# Fitting a nanobody to a GAF domain-containing protein

The surface this binder covers is built mainly from helices, with an acidic stretch lying beside a largely nonpolar patch. It belongs to a GAF domain-containing protein from Actinomycetota, and the binder is a 122-residue nanobody. Every structure and outcome here is a computational prediction, with no assay behind it.

Target sequence: MSTHALDALERIVDEDGGADDVLRSVVQRLVEEPEIAWAGIAFLEQGALALGPRAGTADKSRRLRTPVDFQGRSVGELWVDGRADGAFLEHVALLISAHVLIGWDTRGEYWDAS

Starting nanobody: QVQLVESGGGSAQPGGSLRLSCAVSGSISNIQYMGWFRQAPGKQRELVARIWALTRYENYADSVKGRFTISRDNGWNTVYLQSNSLKPEDSAVYYCNVKILNLPERKFYHYWGQGTQVTVSS

Computed backbone of the complex, before any changes:
Amino acid sequence: MSTHALDALERIVDEDGGADDVLRSVVQRLVEEPEIAWAGIAFLEQGALALGPRAGTADKSRRLRTPVDFQGRSVGELWVDGRADGAFLEHVALLISAHVLIGWDTRGEYWDAS
Amino acid sequence: QVQLVESGGGSAQPGGSLRLSCAVSGSISNIQYMGWFRQAPGKQRELVARIWALTRYENYADSVKGRFTISRDNGWNTVYLQSNSLKPEDSAVYYCNVKILNLPERKFYHYWGQGTQVTVSS
């Protein structure tokens, strides 16, 4: 994974707008990487993970799961189907952690989870 | 309420150096990043350098890479820009910027300083 991908993701995370829009753009950008077929962000909701934003074509046999923690608290997971460097995925997980935290408490039903 | 005060601007000769400082006052929590932007007359404000709080990743404009270095103190009360090998094209007003997450409001806020002039002359 290149610094080009990290620079692009940082611009996305710095965009104004709701957390759901930013996180959707993050997963959309992740699947632009050649070795990533699918990306999703799962929120920790009442002790269980609930998949929210996602993009690409899923292949659960290749799924990588990276914890998303905010200030030492688990707030969700970053899921990637394909190949990606672990350090890159940990960097992205830290980068999005604030948005995952605030997207968790959306009463407006921005996510398709039921 | 957050306030940012820049200092260290002024005049320099080409090839010279300046060290910019930005003092951050007020109640600060959940910093996303701190950085420096600049704006020359007739141009748009541009990122010069930024450091992300959680990842510690540093971004630099291509025009300043290798010449400028961003840093901060351990408490994130002050951010610095060491500006070496200055060129006339570096002349601009330099603005300090902080982005924070306000947890009760669940919103991000940007704070800007008033700016400090850097002038590089022949």
């Amino acid at each position: 994974m290149s610094t080009h991908a990290l620079d692009a993701l940082e611009r996305i995370v710095d965009e104004d707008g709701g957390a759901d829009d930013v996180l959707r753009s993050v997963v959309q950008r992740l699947v632009e990487e050649p070795e990533i077929a699918w990306a999703g962000i799962a929120f920790l909701e009442q002790g269980a993970l609930a998949l929210g934003p996602r993009a690409g074509t899923a292949d659960k046999s290749r799924r990588l799961r990276t914890p998303v923690d905010f200030q030492g608290r688990s707030v969700g997971e970053l899921w990637v189907d394909g190949r990606a460097d672990g350090a890159f995925l940990e960097h992205v997980a830290l980068l999005i952690s604030a948005h995952v935290l605030i997207g968790w408490d959306t009463r407006g039903e921005y996510w398709d989870a039921s | 309420q957050v306030q940012l005060v820049e200092s260290g601007g002024g005049s320099a000769q080409p090839g010279g150096s300046l060290r910019l400082s930005c003092a951050v006052s007020g109640s600060i929590s959940n910093i996303q990043y701190m950085g420096w932007f600049r704006q020359a007359p007739g141009k748009q404000r541009e990122l010069v350098a930024r450091i992300w709080a959680l990842t510690r990743y540093e971004n630099y404009a291509d025009s300043v890479k290798g010449r400028f270095t961003i840093s901060r103190d351990n408490g994130w009360n002050t951010v610095y820009l060491q500006s070496n090998s200055l060129k006339p094209e570096d002349s601009a007003v330099y603005y300090c910027n902080v982005k924070i997450l306000n947890l009760p409001e669940r919103k991000f806020y940007h704070y800007w300083g008033q700016g400090t002039q850097v002038t590089v002359s022949s």

Residues are numbered sequentially along each chain, without an antibody numbering scheme. Every substitution is in the binder, and each trial is compared with the working design, the best one so far.

## 1. Leu54Thr

How does Leu54Thr, in CDR2, alter the interaction with the target? The predicted interaction is essentially unaltered. The leucine only grazes the target's Leu94 and Ser97, and the smaller threonine grazes Leu94 alone. With so little contact here, there is probably little to lose. Leu54 stays.

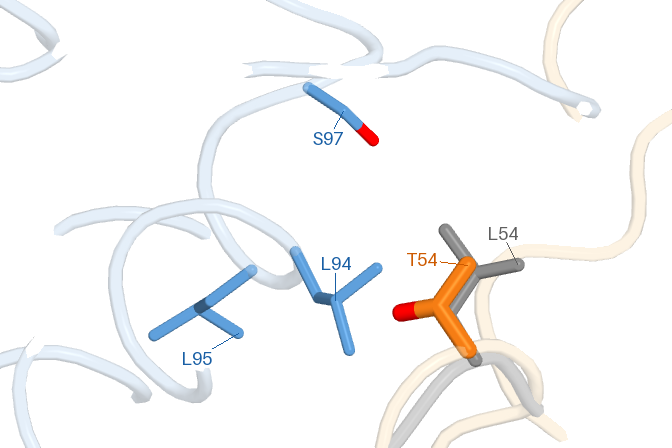
Leu54Thr near the target's Leu94, Leu95 and Ser97, with the old side chain gray, the new one orange and target residues blue. In every panel, a dashed line is a polar contact in that particular model; the text goes by what most predictions agree on, which may be fewer bonds.

## 2. Asn30Phe and Lys99Arg

Does the binder attach better after Asn30Phe in CDR1 and Lys99Arg in CDR3? Yes, it is predicted to attach better. Phe30 trades a hydrogen bond to the target's Gln71 for close contact with Phe70 and Gln71. Arg99 keeps the lysine's salt bridge to the target's Asp14, adds one to Asp16, and hydrogen-bonds to the backbone from Val13 to Glu15. Arginine's broad charged tip suits such an acidic loop, but neither substitution can be credited separately. Both enter the working design.

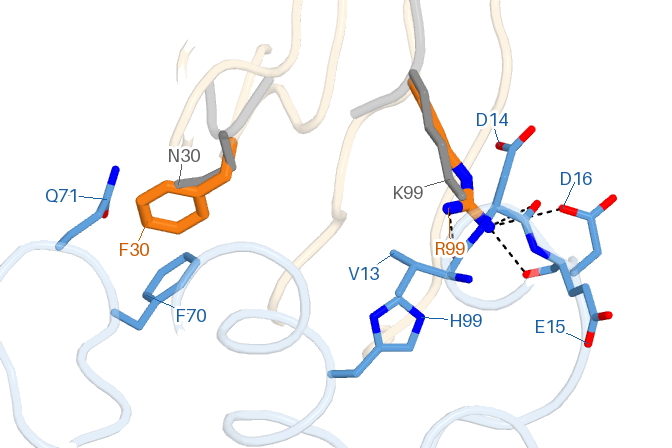
Asn30Phe and Lys99Arg with the target's Val13 to Asp16, Phe70, Gln71 and His99.

## 3. Phe108Val and His110Gly

How does a variant with Phe108Val and His110Gly, both in CDR3, bind compared with the working design? It is predicted to bind far more weakly. Phe108 had rested on the target's Ala98 and His99, while His110 only brushed Asp14 and Asp16. The variant cannot be placed on the target with confidence, so its contacts are unknown. Losing the phenyl ring or loosening the loop with glycine could each be responsible. Neither is kept.

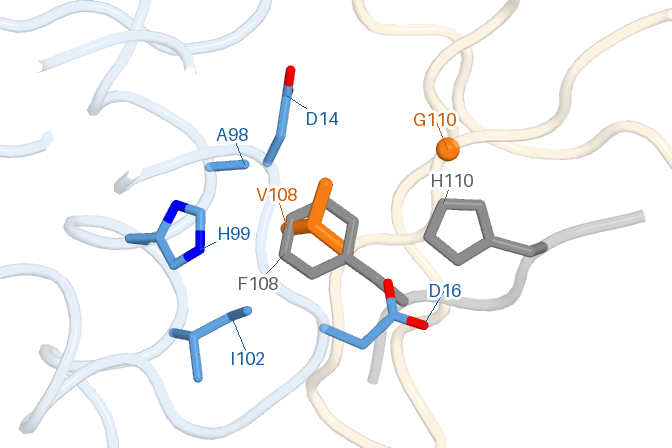
Phe108Val and His110Gly with the target's Asp14, Asp16, Ala98, His99 and Ile102.

## 4. Gln32Phe

Is binding lower or higher after Gln32Phe in CDR1? Higher, by prediction. The glutamine hardly reaches the target's Val13, Leu95 and His99, whereas phenylalanine settles against Val13, Ala98 and His99. The ring seems to fill a mostly nonpolar space, even though the binder's Phe108 gives up Ala98. Phe32 joins the working design.

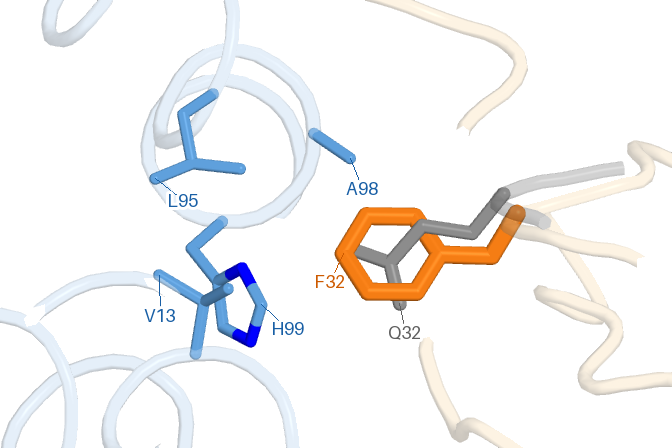
Gln32Phe among the target's Val13, Leu95, Ala98 and His99.

## 5. Thr55Arg

What does Thr55Arg, in CDR2, do to the interaction? The modelled interaction is greatly diminished. Threonine nestles against the target's His91, Leu94 and Leu95, but arginine finds no stable partner. The binder's Phe32 and Tyr57 also lose their hold on the target's Val13 and Glu10, respectively. A long, charged side chain probably cannot fit this snug spot. Thr55 stays.

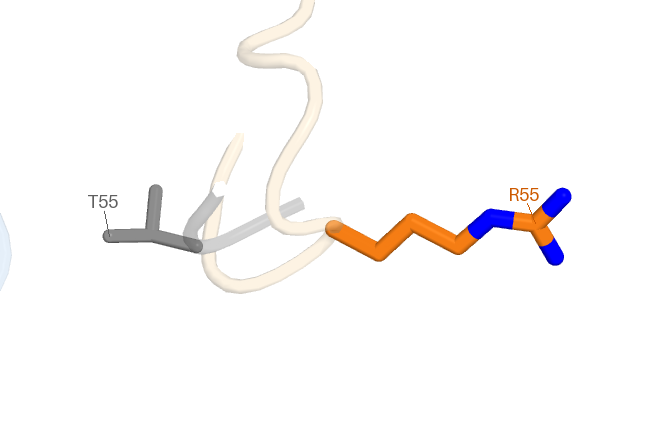
Thr55Arg, with the old binder overlaid on the new model and no target residue near enough to be drawn.

## 6. Tyr33Leu

Does Tyr33Leu, in CDR1, make the binder attach better? No, it is expected to attach less well. Tyrosine both lies against the target's Asp14 and hydrogen-bonds to it. Leucine, shorter and without a hydroxyl, scarcely reaches that residue. A new salt bridge from the binder's Arg50 to the target's Glu10 apparently fails to compensate, and Tyr33 is retained.

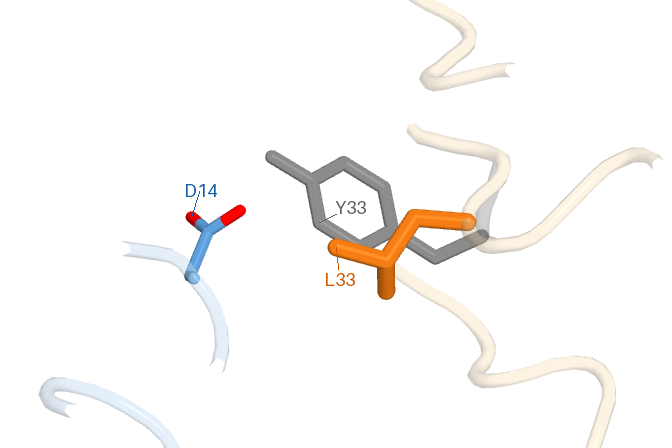
Tyr33Leu beside the target's Asp14.

## 7. Phe32Asn and Asn59Arg

How does the binder compare with Phe32Asn in CDR1 and Asn59Arg in CDR2? Its predicted binding is weaker. Asn32 gives up the ring's contacts, keeping only a faint touch on the target's Ala98. Arg59 replaces a hydrogen bond to the target's Glu10 with a salt bridge, but also presses against the like-charged Arg11. Either the emptied space or the repulsion could explain the loss, and both substitutions are dropped.

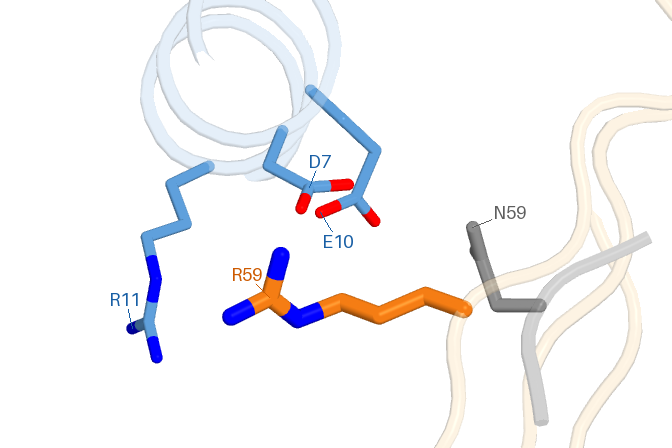
Asn59Arg near the target's Asp7, Glu10 and Arg11.

## 8. Phe32Glu

Is binding lower or higher with Phe32Glu? Much lower, according to the prediction. Glutamate only skims the target's Val13 and His99 and no longer meets Ala98. It removes the ring and brings a negative charge to a mostly nonpolar spot beside an acidic stretch, which likely compounds the cost. Phe32 remains.

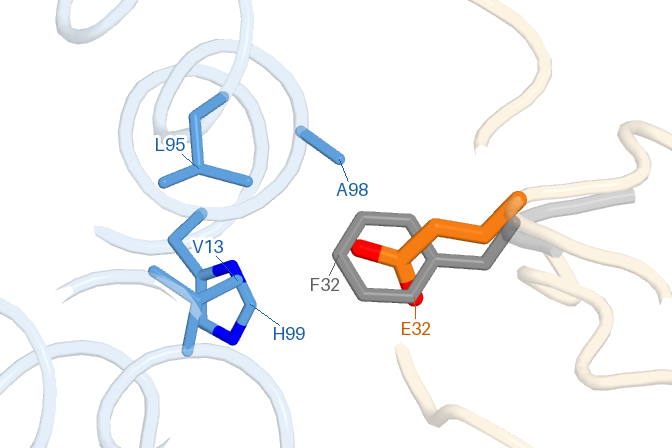
Phe32Glu with the target's Val13, Leu95, Ala98 and His99.

## 9. Phe32Leu and Arg106Phe

How is the interaction altered by Phe32Leu in CDR1 together with Arg106Phe in CDR3? It is predicted to be sharply diminished. Leu32 makes no lasting contact where the ring met the target's Val13, Ala98 and His99. Phe106 still leans on the target's Ile102 but lacks arginine's hydrogen bond to that residue's backbone. Nonpolar character alone may be insufficient at position 32, though the two effects cannot be separated. Neither is carried forward.

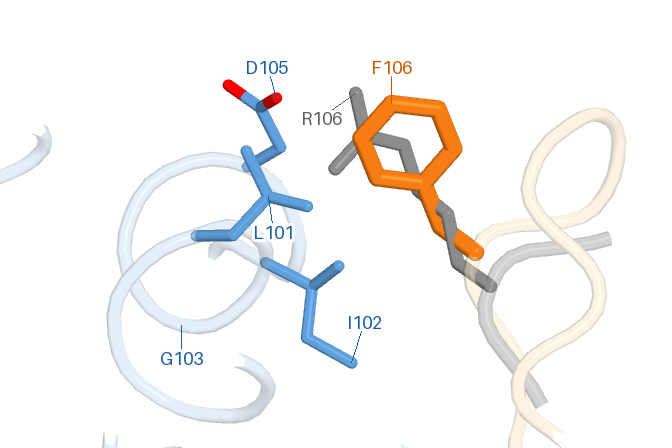
Arg106Phe with the target's Leu101, Ile102, Gly103 and Asp105.

## 10. Leu54Phe

Does the binder attach better after Leu54Phe? No, the prediction is that it attaches less well. In the working design, Leu54 now rests on the target's Phe70. Phenylalanine keeps that contact and reaches Ala98, while the binder's Phe32 loses Ala98. Other contacts are gained, so the contacts do not clearly explain the decline. Leu54 is kept.

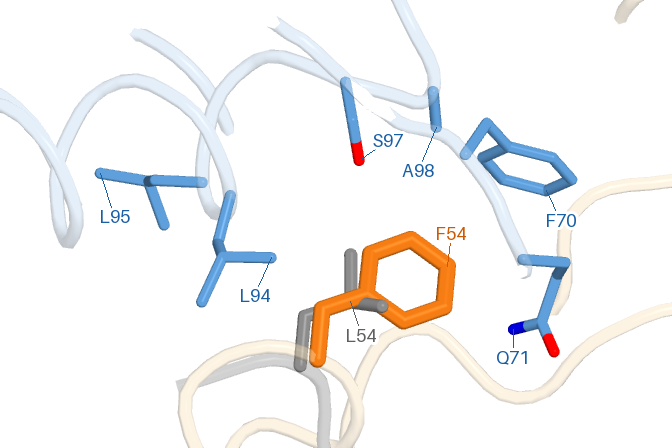
Leu54Phe with the target's Phe70, Gln71, Leu94, Leu95, Ser97 and Ala98.

## 11. Arg106Lys

How does the Arg106Lys variant bind compared with the working design? In the model it binds about equally well. Lysine keeps the contact with the target's Ile102 and loses the backbone hydrogen bond. That bond therefore seems dispensable, at least when the side chain remains long and positive. The working design keeps Arg106.

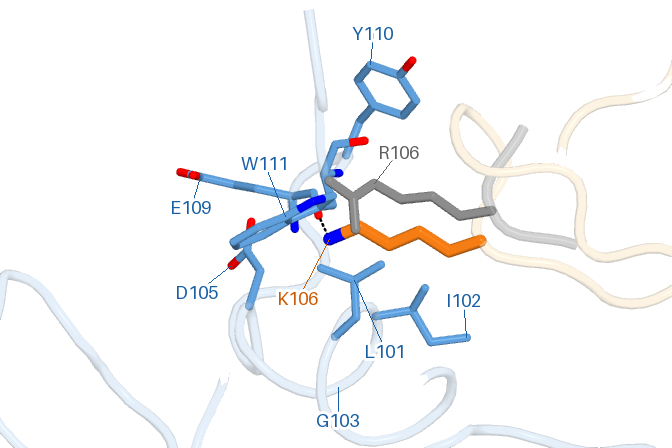
Arg106Lys near the target's Leu101 to Gly103, Asp105 and Trp111.

## 12. Tyr57Arg

Does Tyr57Arg, in CDR2, lower or raise binding? It raises predicted binding. Arginine preserves the tyrosine's contacts with the target's Glu10 and His91, reaches Leu6, and forms salt bridges with Asp7 and Glu10. Its long stem appears to stand in for the ring while its tip meets acids on neighbouring turns of a helix. Arg57 enters the working design.

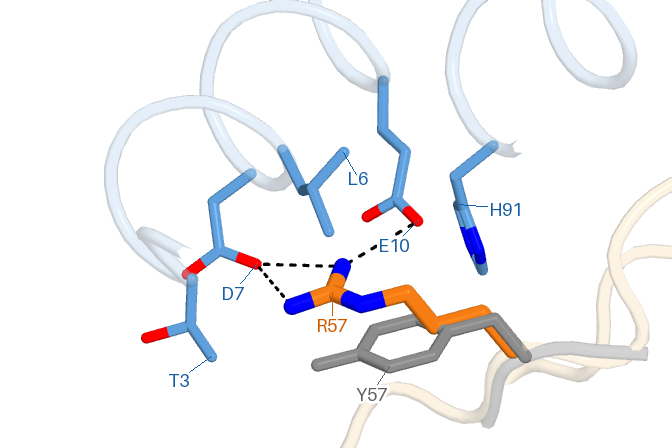
Tyr57Arg with the target's Thr3, Leu6, Asp7, Glu10 and His91.

## 13. Asn59Glu

What becomes of the interaction after Asn59Glu? The computed interaction is diminished. Glutamate gains a salt bridge to the target's Arg11, but replaces the hydrogen bond to Glu10 with a close approach of like charges. This mirrors trial 7: with opposite charges side by side on the target, either charge at position 59 meets a repelling neighbour. Neutral Asn59 plausibly avoids the conflict, and it stays.

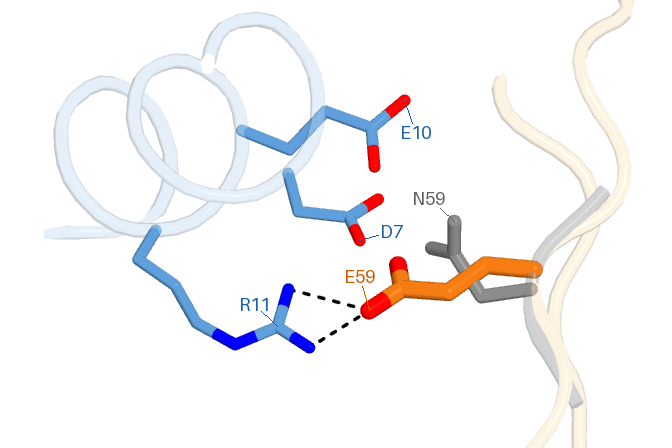
Asn59Glu facing the target's Asp7, Glu10 and Arg11.

## 14. Arg50Phe

Is attachment any better with Arg50Phe in CDR2? No, it is predicted to be poorer. The arginine forms a salt bridge with the target's Asp14, and phenylalanine makes no consistent contact in its place. The binder's Phe32 also slips off the target's Val13. Charge pairing seems to be this position's job, and Arg50 is retained.

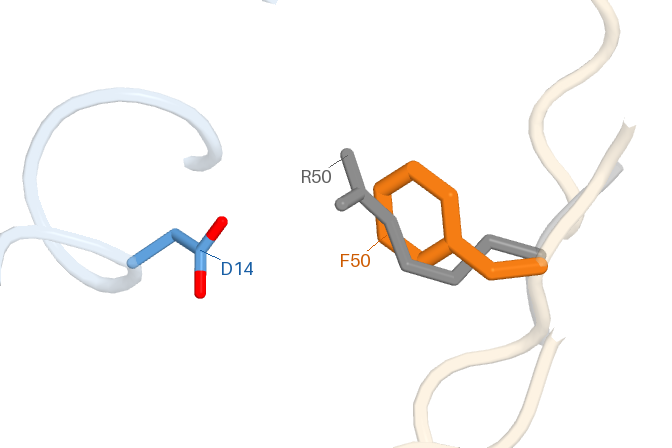
Arg50Phe near the target's Asp14.

## 15. Arg106Val

How does the Arg106Val variant compare? It is expected to bind more weakly than the working design. Valine still meets the target's Ile102 and Trp111, as arginine does in this design, but loses the hydrogen bond to the Ile102 backbone. Lysine lost that bond without evident cost, so length or positive charge is the likelier missing ingredient. Arg106 stays.

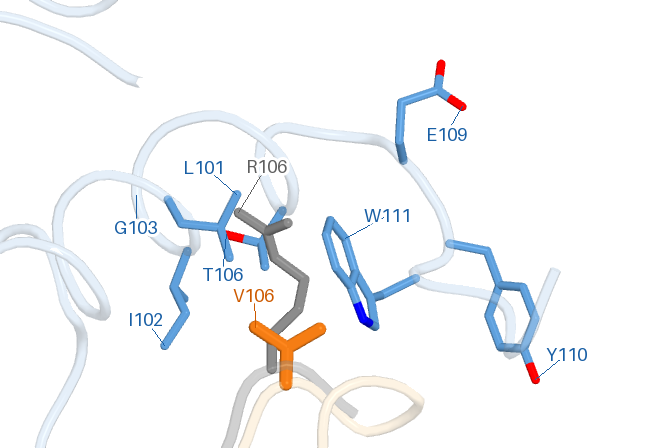
Arg106Val near the target's Leu101 to Gly103 and Glu109 to Trp111.

## 16. Tyr33Asn and Arg106Val

Is binding lower or higher when Tyr33Asn accompanies Arg106Val? Far lower, as modelled. Asn33 still hydrogen-bonds to the target's Asp14 but no longer lies against it. Val106 touches the target's Ile102 and Asp105, without the backbone bond or the Trp111 contact. Valine alone cost less, so Tyr33Asn appears to add to the loss, suggesting that the tyrosine's ring matters beyond its hydrogen bond. Neither is kept.

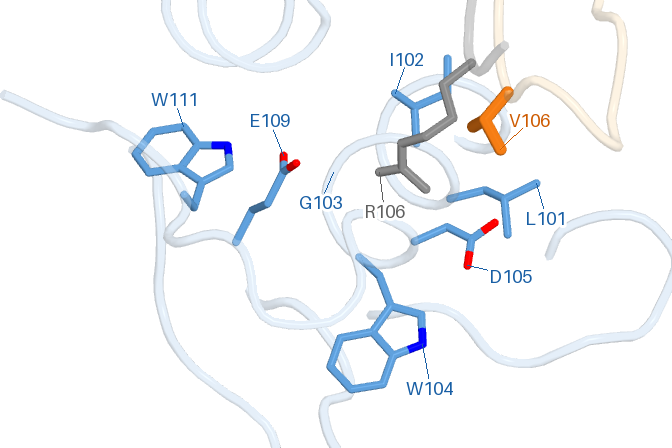
Arg106Val with the target's Leu101 to Asp105, Glu109 and Trp111.

## 17. Leu54Phe and Pro104Arg

How do Leu54Phe in CDR2 and Pro104Arg in CDR3 alter the interaction? They leave the predicted interaction about as it was. Phe54 again adds the target's Ala98 to the Phe70 contact, while neither proline nor arginine at 104 engages the target steadily. The contacts do not explain why Phe54 fares better than in trial 10, and both Arg57 and Arg104 are new since then. The working design is unchanged.

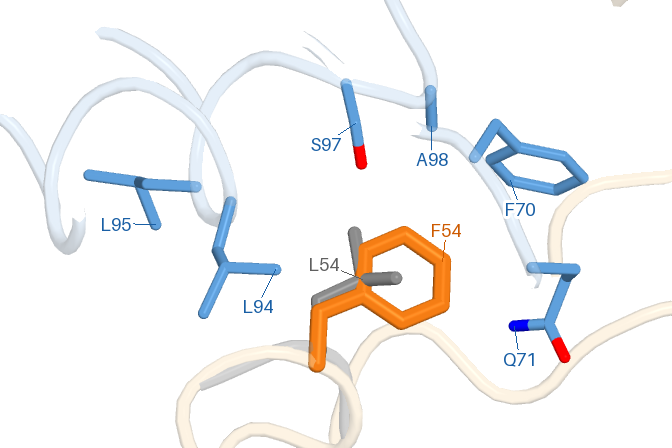
Leu54Phe beside the target's Phe70, Gln71, Leu94, Leu95, Ser97 and Ala98.

## 18. Leu54Arg

Does the binder attach better after Leu54Arg? No, it is predicted to attach less well. Arginine leaves the target's Phe70 and instead hydrogen-bonds to Ser97 and the backbone of Asp69. Those bonds perhaps fail to repay the cost of bringing a charge next to a nonpolar patch. Leu54 stays.

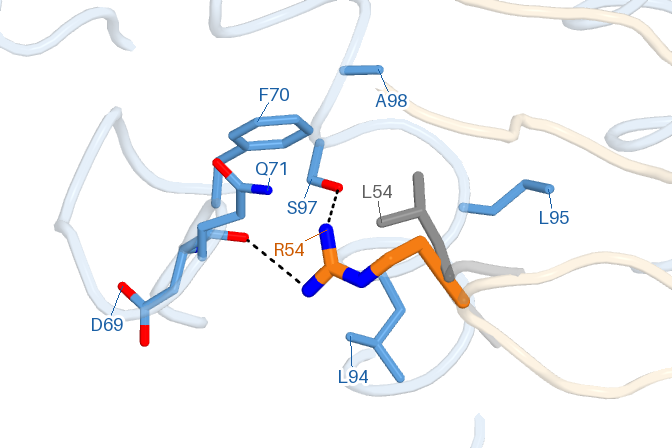
Leu54Arg with the target's Asp69 to Gln71, Leu94, Leu95, Ser97 and Ala98.

## What this target wants from a binder

The best design overall comes from trial 12 and carries Asn30Phe, Gln32Phe, Tyr57Arg and Lys99Arg. It is predicted to bind far better than the starting nanobody, with a confidently modelled interface.

Final nanobody: QVQLVESGGGSAQPGGSLRLSCAVSGSISFIFYMGWFRQAPGKQRELVARIWALTRRENYADSVKGRFTISRDNGWNTVYLQSNSLKPEDSAVYYCNVRILNLPERKFYHYWGQGTQVTVSS

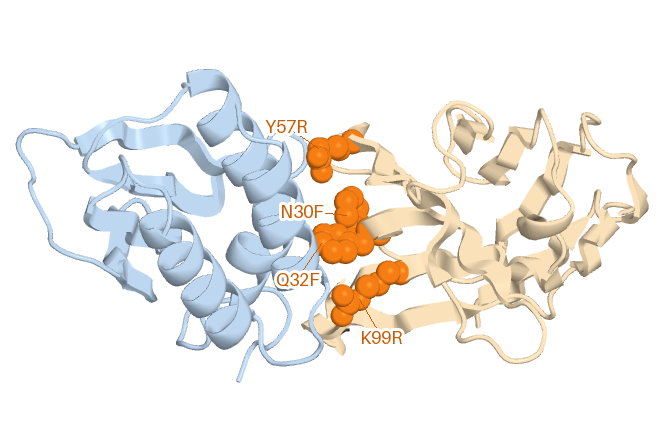
The final complex, with the target pale blue, the binder pale orange and the side chains that differ from the start as orange spheres.

Along the target's acidic stretch, the predictions favor arginines in the binder: Arg57 for Asp7 and Glu10, Arg50 for Asp14, and Arg99 for Asp14 and Asp16. The binder's Tyr33 supports these with both a ring and a hydrogen bond at Asp14.

On the nonpolar patch, they favor the binder's Phe32 against Val13, Ala98 and His99, and compact Thr55 against His91, Leu94 and Leu95. Phe30 and Leu54 cover the target's Phe70, although Phe30, like Arg99, was judged only as part of a pair. The binder's Phe108 lies on His99 and was changed only alongside His110, while its Trp52 and Leu101 contribute contacts that were never tested. Position 106 does best with a long, positive side chain against the target's Ile102.

The predictions argue against glutamate at binder position 32, arginine at 54 or 55, smaller side chains at 33, and trimming Phe108 and His110 together. They also favor keeping position 59 neutral and polar, because it faces both Glu10 and Arg11 on the target.